Student: What is the target, and where does the binder sit on it?

Tutor: It is CheC, an inhibitor of MCP methylation from Clostridia, possibly just one domain of it. The site spans a helix face and the neighbouring strands and loops. Every structure and binding effect here is computed rather than measured.

Student: The target sequence is: MEDGVQTDLTELSDIQLDALKEIANIGAGNAATAFSQMLDRRIDMSVPKVDIMPLNEIPEILGGPESLIAGILVEVMGEIPGKILFALDEASAKRMTALLVDRRLNNVEEQTEEIQESTLKEMGNILTNSYLNALSRMTNLSSVPSVPGLAQDMAGAILEVAFLQVGYIGDYALVVETEFWDGKDKISGNFFFIPTPESLNKILSKLGVGQI

The starting minibinder is: MKEFLLNFVDKLEEKIDEMEENYPDFAEYIKDELKYVRKLIENGKLEEAQQELHDLYKEYKEKEQQ

Folding the sequences together gives this model.
């Protein structure tokens, strides 16, 4: 049946789920600190939801397969290889870009595609490293992410590209709903980590032995 | 972020040390590149260090599979 591998992901233990929530909260705190330093102003973050879900449910989270999103794509290597997608709707992507442009005094204040791309990639890199660092601390599994790529298209198209190399039947994503708040404006996004099946089993095994 | 990347550099160096007997020229190459990655990290060029480290790990995995 199994070679030390947990194969039924719908039956997470309370310990595993609590550990995932703790990892997400630690990562969000680290990311908020990094964003606050980058923007020279307080950025708050919260994580309203952490879950594991099948890949085929992600399009609905993003507003349907025809919804236009900005997708920040990352390849993860090391002991837990996988793929990361951080997804923002168009309005959220514009608001995030505006925050960075306002911080960079005397820069061109128009929001060009080049400025938006570099801003979103930087945000994605901060989020990715913050969450992977938190995961590494909890599991003692090390990783290194690629520099992010950006795709702006319909959610269905981006999901197809991001997940083509995941060869696991019943593929699952670790989902962290993420909210940013700079006082009055709220920016929302969804962080998806799609580990290889071996990586997911390693993570859950480490969380299942009570290392919390 | 500096500590996260330095920890991965340390772990990759350990793996390269293990393969040095069998692949001395490759191990020397990676170790030299990792010295440069450490300098990038020390100079605060964390994104460059991250990309180099990701690429070096990919080269290591390809070599390990030979």
């Amino acid at each position: 049946m199994e070679d030390g591998v947990q194969t039924d992901l719908t039956e997470l233990s309370d310990i595993q789920l609590d550990a995932l929530k703790e990892i997400a909260n630690i990562g969000a705190g680290n990311a908020a600190t990094a964003f606050s330093q980058m923007l020279d102003r307080r950025i708050d973050m919260s994580v309203p939801k952490v879950d594991i879900m099948p890949l085929n449910e992600i399009p609905e989270i993003l507003g349907g397969p025809e919804s236009l999103i900005a997708g920040i794509l990352v390849e993860v290597m090391g002991e837990i290889p996988g793929k990361i997608l951080f997804a923002l709707d168009e309005a959220s992507a514009k608001r995030m870009t505006a925050l960075l442009v306002d911080r960079r005094l005397n820069n061109v204040e128009e929001q060009t595609e080049e400025i938006q791309e570099s801003t979103l990639k930087e945000m994605g890199n901060i989020l990715t490293n913050s969450y992977l660092n938190a995961l590494s601390r909890m599991t003692n599994l090390s990783s290194v992410p690629s520099v992010p790529g950006l795709a702006q298209d319909m959610a269905g198209a981006i999901l197809e590209v991001a997940f083509l190399q995941v060869g696991y039947i019943g593929d699952y994503a670790l989902v962290v709903e993420t909210e940013f708040w700079d006082g009055k404006d709220k920016i929302s996004g969804n962080f998806f980590f799609i580990p290889t099946p071996e990586s997911l089993n390693k993570i859950l095994s480490k969380l299942g032995v009570g290392q919390i | 972020m500096k500590e996260f990347l330095l920890n991965f550099v340390d772990k990759l160096e350990e793996k390269i040390d293990e393969m040095e007997e069998n692949y001395p020229d490759f191990a020397e190459y990676i170790k030299d590149e990792l010295k440069y990655v450490r300098k990038l990290i020390e100079n605060g060029k964390l994104e460059e260090a991250q990309q180099e480290l990701h690429d070096l790990y990919k080269e290591y995995k390809e070599k390990e599979q030979q």

How do they meet?

Tutor: The binder has 66 residues, so any higher number belongs to the target. Its first and third helices face the target's helical stretch from Asn125 to Ser136 and the segments Glu75 to Glu79 and Ser142 to Pro148.

Student: For the first round, tell me what K61E does to affinity.

Tutor: It leaves predicted affinity about unchanged. Binder Lys61, on the third helix, has no steady target contact, and glutamate only grazes target Met77, so the position seems peripheral. The starting design remains the current lead.

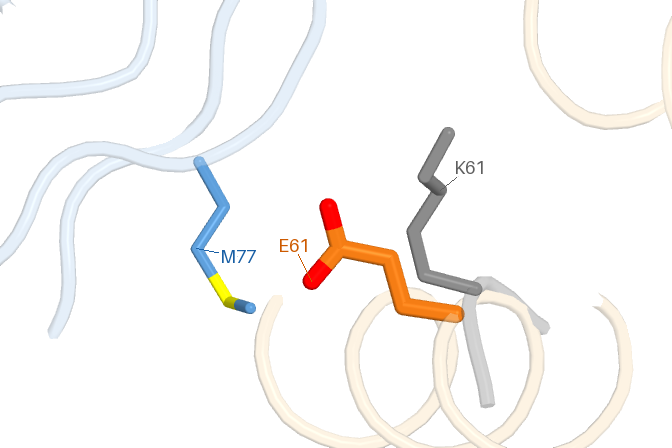
K61E near target Met77, with the old side chain gray, the new one orange and target residues blue. In every panel, a dashed line is a polar contact in that particular model; a bond that most other predictions lack is treated as absent in the text.

Student: Is the E47M variant a poorer binder than the current lead?

Tutor: No, it is predicted to bind better, and the mutation is kept. On the third helix, Glu47 hardly reaches target Asn125 and Val147, whereas methionine rests against both. That nonpolar packing apparently outweighs losing the salt bridge between binder Lys11 and target Glu79.

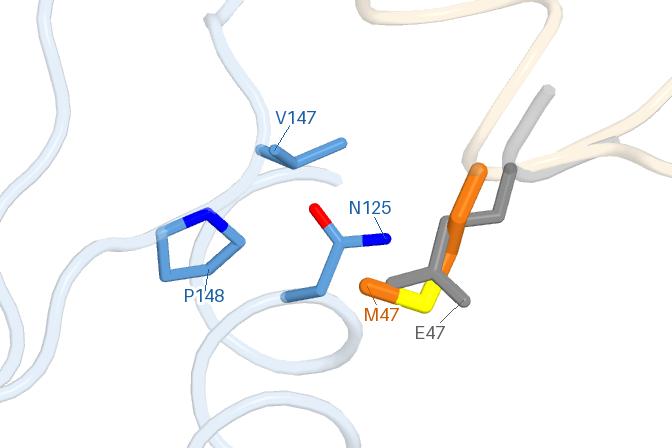
E47M with target Asn125, Val147 and Pro148.

Student: After H54F, does the binder attach better than before?

Tutor: Yes, it is expected to attach better, and Phe54 carries forward. Both rings, on the third helix, contact target Glu75, Met77, Val144, Pro145 and Ser146. Histidine's hydrogen bond to the Glu75 backbone is lost, suggesting that this largely nonpolar patch values a hydrophobic ring more.

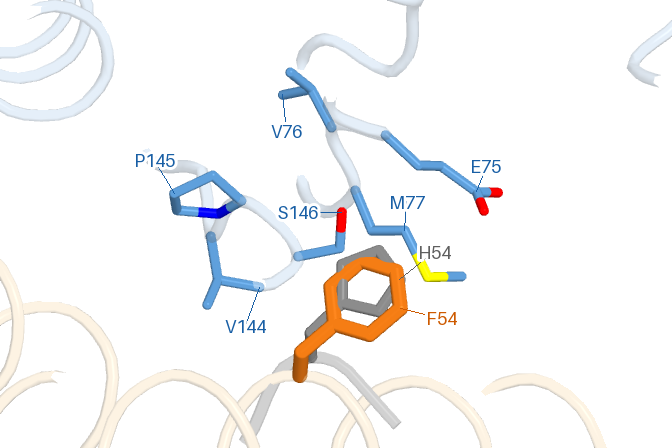
H54F among target Glu75, Met77, Val144, Pro145 and Ser146.

Student: Does F54V+K58M compromise recognition of the target?

Tutor: Yes, predicted recognition is badly compromised. Binder Val54 keeps target Met77 and Val144 but loses Glu75, Pro145 and Ser146. A helical turn along, Met58 contacts Met77 as lysine does. Binder Met47 and Leu53 also lose contacts. The missing ring is the likelier cause, though neither mutation is isolated.

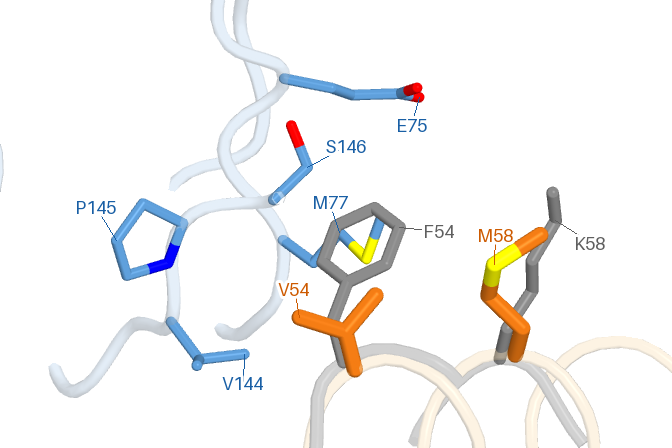
F54V+K58M with target Glu75, Met77 and Val144 to Ser146.

Student: Does L53A+F54A reduce how well the binder holds on?

Tutor: Yes, the modelled hold is greatly reduced. Binder Leu53 lies against target Val144, which Ala53 scarcely reaches, and Ala54 retains only Met77 and Val144. Trimming both neighbours probably leaves the middle of the interface underfilled.

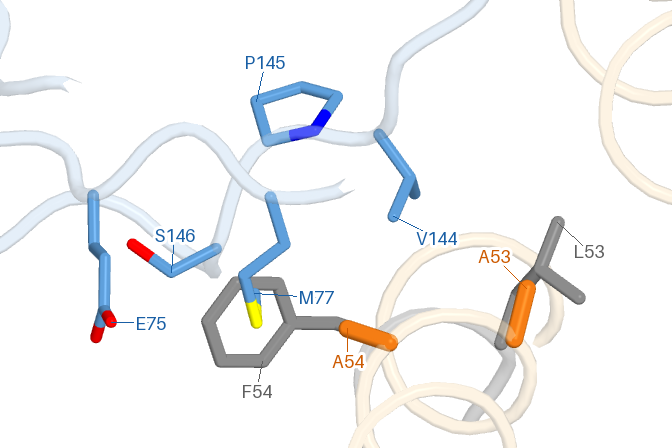
L53A+F54A with target Glu75, Met77 and Val144 to Ser146.

Student: Say whether F8K+K58I hurts or helps binding.

Tutor: It hurts predicted binding severely. In the current lead, Phe8 on the first helix covers target Gly78, Ser142, Ser143 and Val144, while Lys58 meets Met77. The variant cannot be placed reliably, so its contacts are unknown. Burying a charge at position 8 could be costly, but Ile58 may contribute.

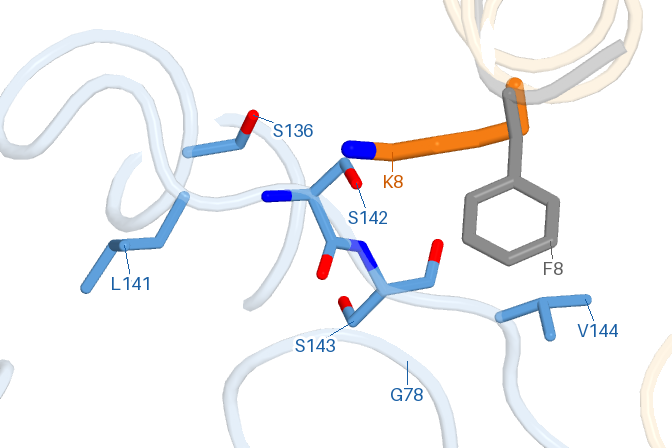
F8K, laid onto the earlier design's pose, near target Gly78, Ser136 and Leu141 to Val144.

Student: What does F8L do to affinity?

Tutor: It lowers predicted affinity. Of the ring's target partners, leucine keeps only Val144, and nearby contacts shift, with binder Gln50 losing its hydrogen bond to the target Pro145 backbone. Being hydrophobic seems insufficient here without the ring's breadth.

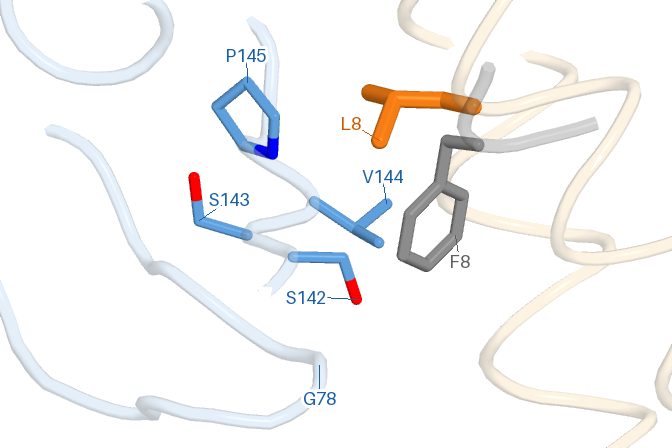
F8L with target Gly78 and Ser142 to Pro145.

Student: Is the F8H variant a poorer binder than the current lead?

Tutor: Yes, a far poorer one in the prediction. No dependable bound arrangement emerges to compare with Phe8's contacts. Histidine is flat but smaller and more polar, so together with leucine it suggests that this spot needs both size and nonpolar character. Phe8 stays.

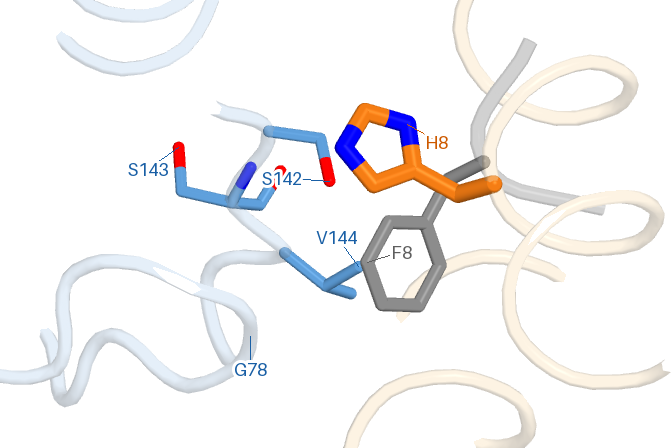
F8H with target Gly78, Ser142, Ser143 and Val144.

Student: With F54Y+K58Y, does the binder attach better?

Tutor: No, it is predicted to attach less well. Binder Tyr54 touches the same target residues as phenylalanine, and Tyr58 still meets target Met77. The contacts don't explain the decline, and either mutation could be responsible.

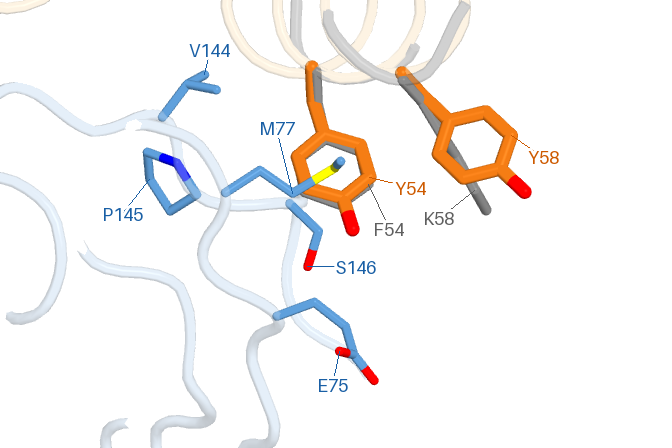
F54Y+K58Y with target Glu75, Met77 and Val144 to Ser146.

Student: Does K11F compromise recognition?

Tutor: No, computed recognition improves, and Phe11 joins the current lead. Lys11, on the first helix, already lacks its salt bridge and only brushes target Ser142. Phenylalanine settles against both Glu79 and Ser142, plausibly because a broad ring can cover the carbon portions of polar residues.

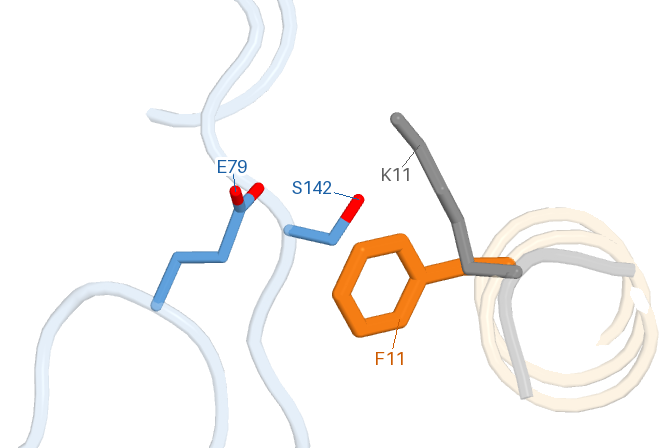
K11F beside target Glu79 and Ser142.

Student: Does M47N+L53W loosen the binder's hold?

Tutor: Yes, the expected hold is much weaker. Binder Met47 normally meets target Asn125 and Val147, and Leu53 meets Val144, but this variant has no trustworthy placement. Asparagine may be too short and polar, or tryptophan too bulky; this round cannot separate them.

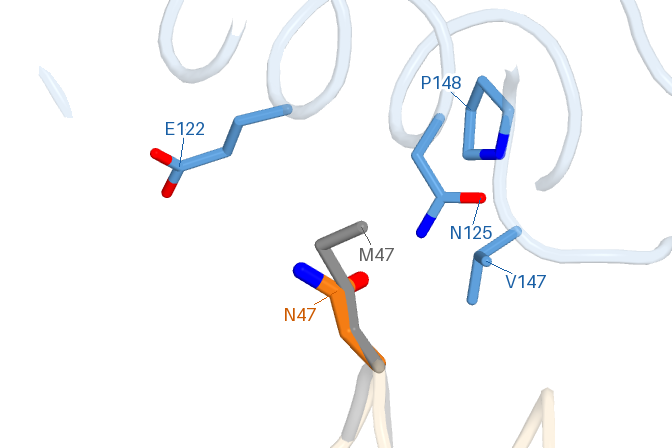
M47N, laid onto the earlier design's pose, near target Glu122, Asn125, Val147 and Pro148.

Student: Does F4W hurt or help binding?

Tutor: It hurts, by prediction. Phe4, on the first helix, lies against target Asn129, Leu132, Asn133 and Pro145. Tryptophan hydrogen bonds to Asn129, keeps Leu132 and Asn133, and reaches Ser136 and Ser143, but gives up Pro145. The larger ring may fit less well despite its new contacts.

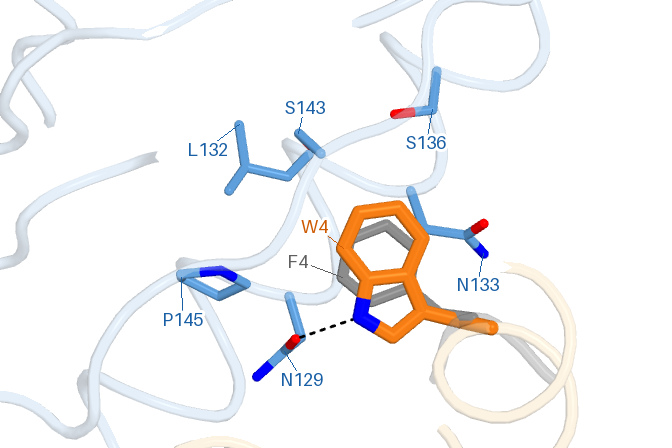
F4W with target Asn129, Leu132, Asn133, Ser136, Ser143 and Pro145.

Student: Tell me what M1N+I41L does to affinity.

Tutor: It raises predicted affinity, so both mutations carry forward. At the binder's tip, Met1 rests on target Asn129, whereas Asn1 only skims Asn129 and Asn133. Position 41, on the second helix, has no steady target contact before or after. The contacts don't account for the gain, and neither mutation can be credited alone.

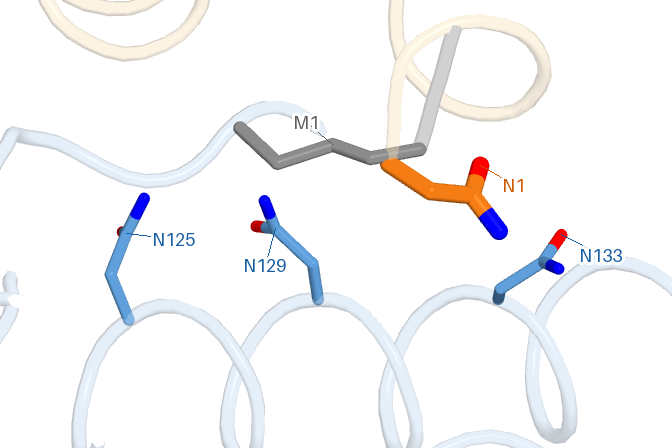
M1N near target Asn125, Asn129 and Asn133.

Student: Is the F4D variant a poorer binder than this current lead?

Tutor: Yes, it is modelled as much poorer. Aspartate touches and hydrogen bonds to target Asn133, but abandons the ring's contacts with Asn129, Leu132 and Pro145. A short, charged group presumably cannot replace that nonpolar cover.

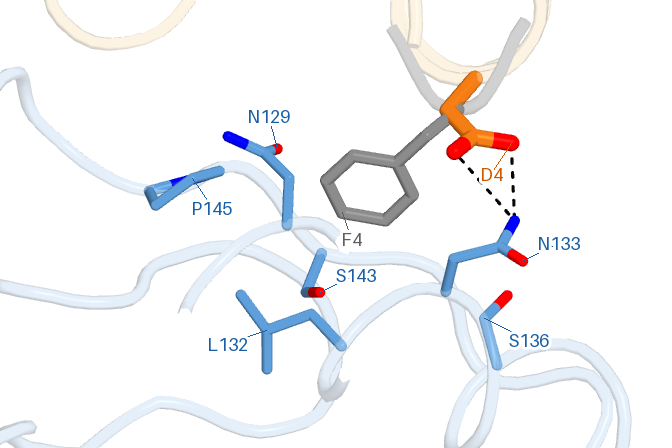
F4D with target Asn129, Leu132, Asn133 and Pro145.

Student: After Q50L+Q51E, does the binder attach better?

Tutor: No, predicted attachment is far worse, and the variant's position is uncertain. On the current lead's third helix, Gln50 hydrogen bonds to target Asn125 and Asn129 and the backbone of Pro145 and Ser146, while Gln51 bonds to the Val147 backbone. Leucine's side chain cannot hydrogen bond and charged glutamate's cannot donate, so either mutation could disrupt this network.

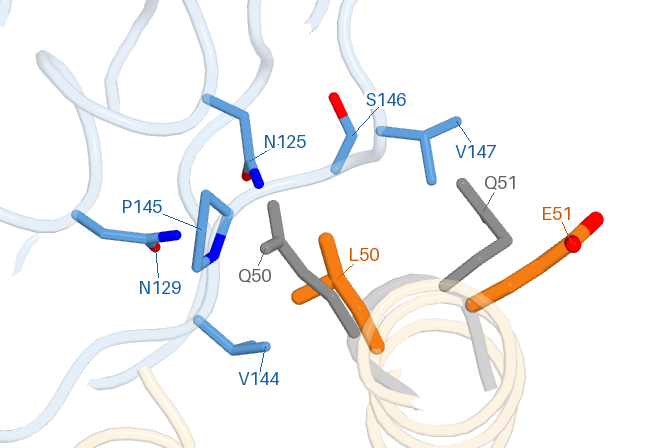
Q50L+Q51E with target Asn125, Asn129 and Val144 to Val147.

Student: Does Y57R compromise recognition?

Tutor: Yes, computed recognition suffers greatly. Tyr57, on the third helix, leans on target Met77 and Gly78, while the arginine variant yields no reliable complex. A long, positively charged side chain may be ill suited to that uncharged patch.

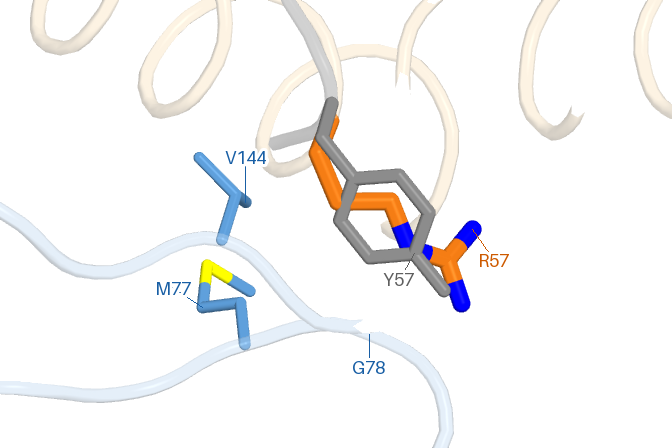
Y57R with target Met77, Gly78 and Val144.

Student: Does Y57Q reduce the hold on the target?

Tutor: No, the predicted hold is about the same, and the current lead keeps tyrosine. Glutamine preserves the contacts with target Met77 and Gly78 and adds Val144. A ring therefore seems optional here, which points to charge or length as arginine's problem.

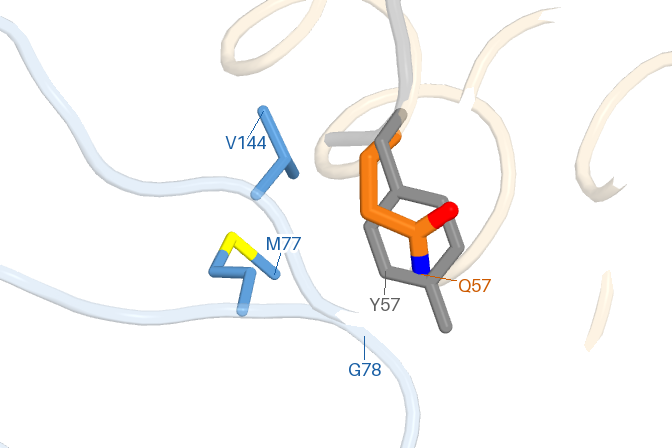
Y57Q with target Met77, Gly78 and Val144.

Student: Say whether F4R+F11L hurts or helps.

Tutor: It hurts modelled binding greatly. Binder Arg4 hydrogen bonds to target Asn129, Asn133 and the Ser143 backbone and still meets Leu132, but loses Pro145. Leu11 hardly reaches Glu79 and Ser142, where Phe11 packs. The new bonds apparently cannot compensate for losing both rings, though each mutation's share is unknown.

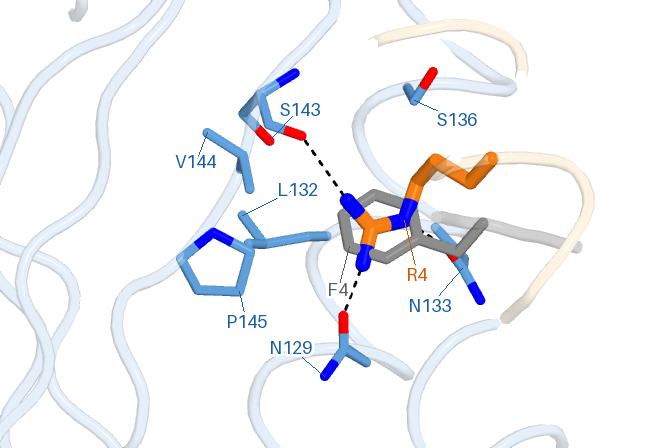
F4R with target Asn129, Leu132, Asn133, Ser143 and Pro145.

Student: Which design is best overall?

Tutor: The one carrying M1N+K11F+I41L+E47M+H54F. It is predicted to bind far better than the start, with a confidently modelled interface.

Its sequence is: NKEFLLNFVDFLEEKIDEMEENYPDFAEYIKDELKYVRKLLENGKLMEAQQELFDLYKEYKEKEQQ

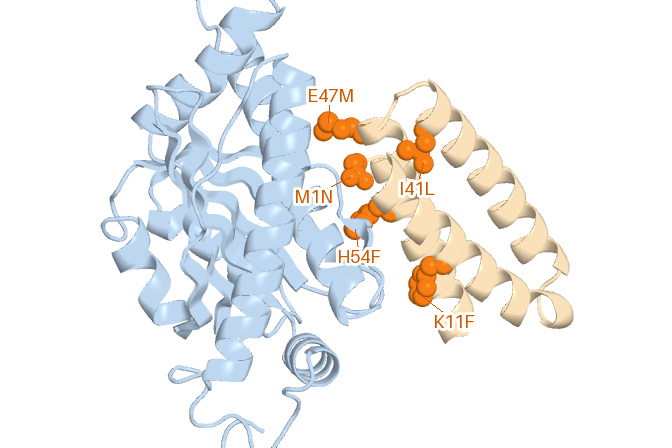
The final complex, with the target pale blue, the binder pale orange and side chains that differ from the start as orange spheres.

Student: So what does this target want from a binder?

Tutor: The predictions favor nonpolar packing around a hydrogen-bonded centre. On the binder's first helix, they favor phenylalanine at position 4 against target Leu132 and Pro145, at 8 against Gly78 and Ser142 to Val144, and at 11 against Glu79 and Ser142. On the third helix, they favor Met47 against target Asn125 and Val147, and Phe54 between Met77 and Val144 to Ser146.

They also favor keeping binder Gln50 and Gln51 for hydrogen bonds and Leu53 on target Val144, although that evidence comes from paired mutations, as does the unexplained benefit of Asn1 with Leu41. Position 57 accepts tyrosine or glutamine, and 61 tolerates either charge.

They argue against arginine at 57, aspartate or tryptophan at 4, and leucine or histidine at 8, and less directly against shrinking 54 or putting positive charge at 4 or 8. Above all, avoid trading a well-fitted phenylalanine for extra hydrogen bonds.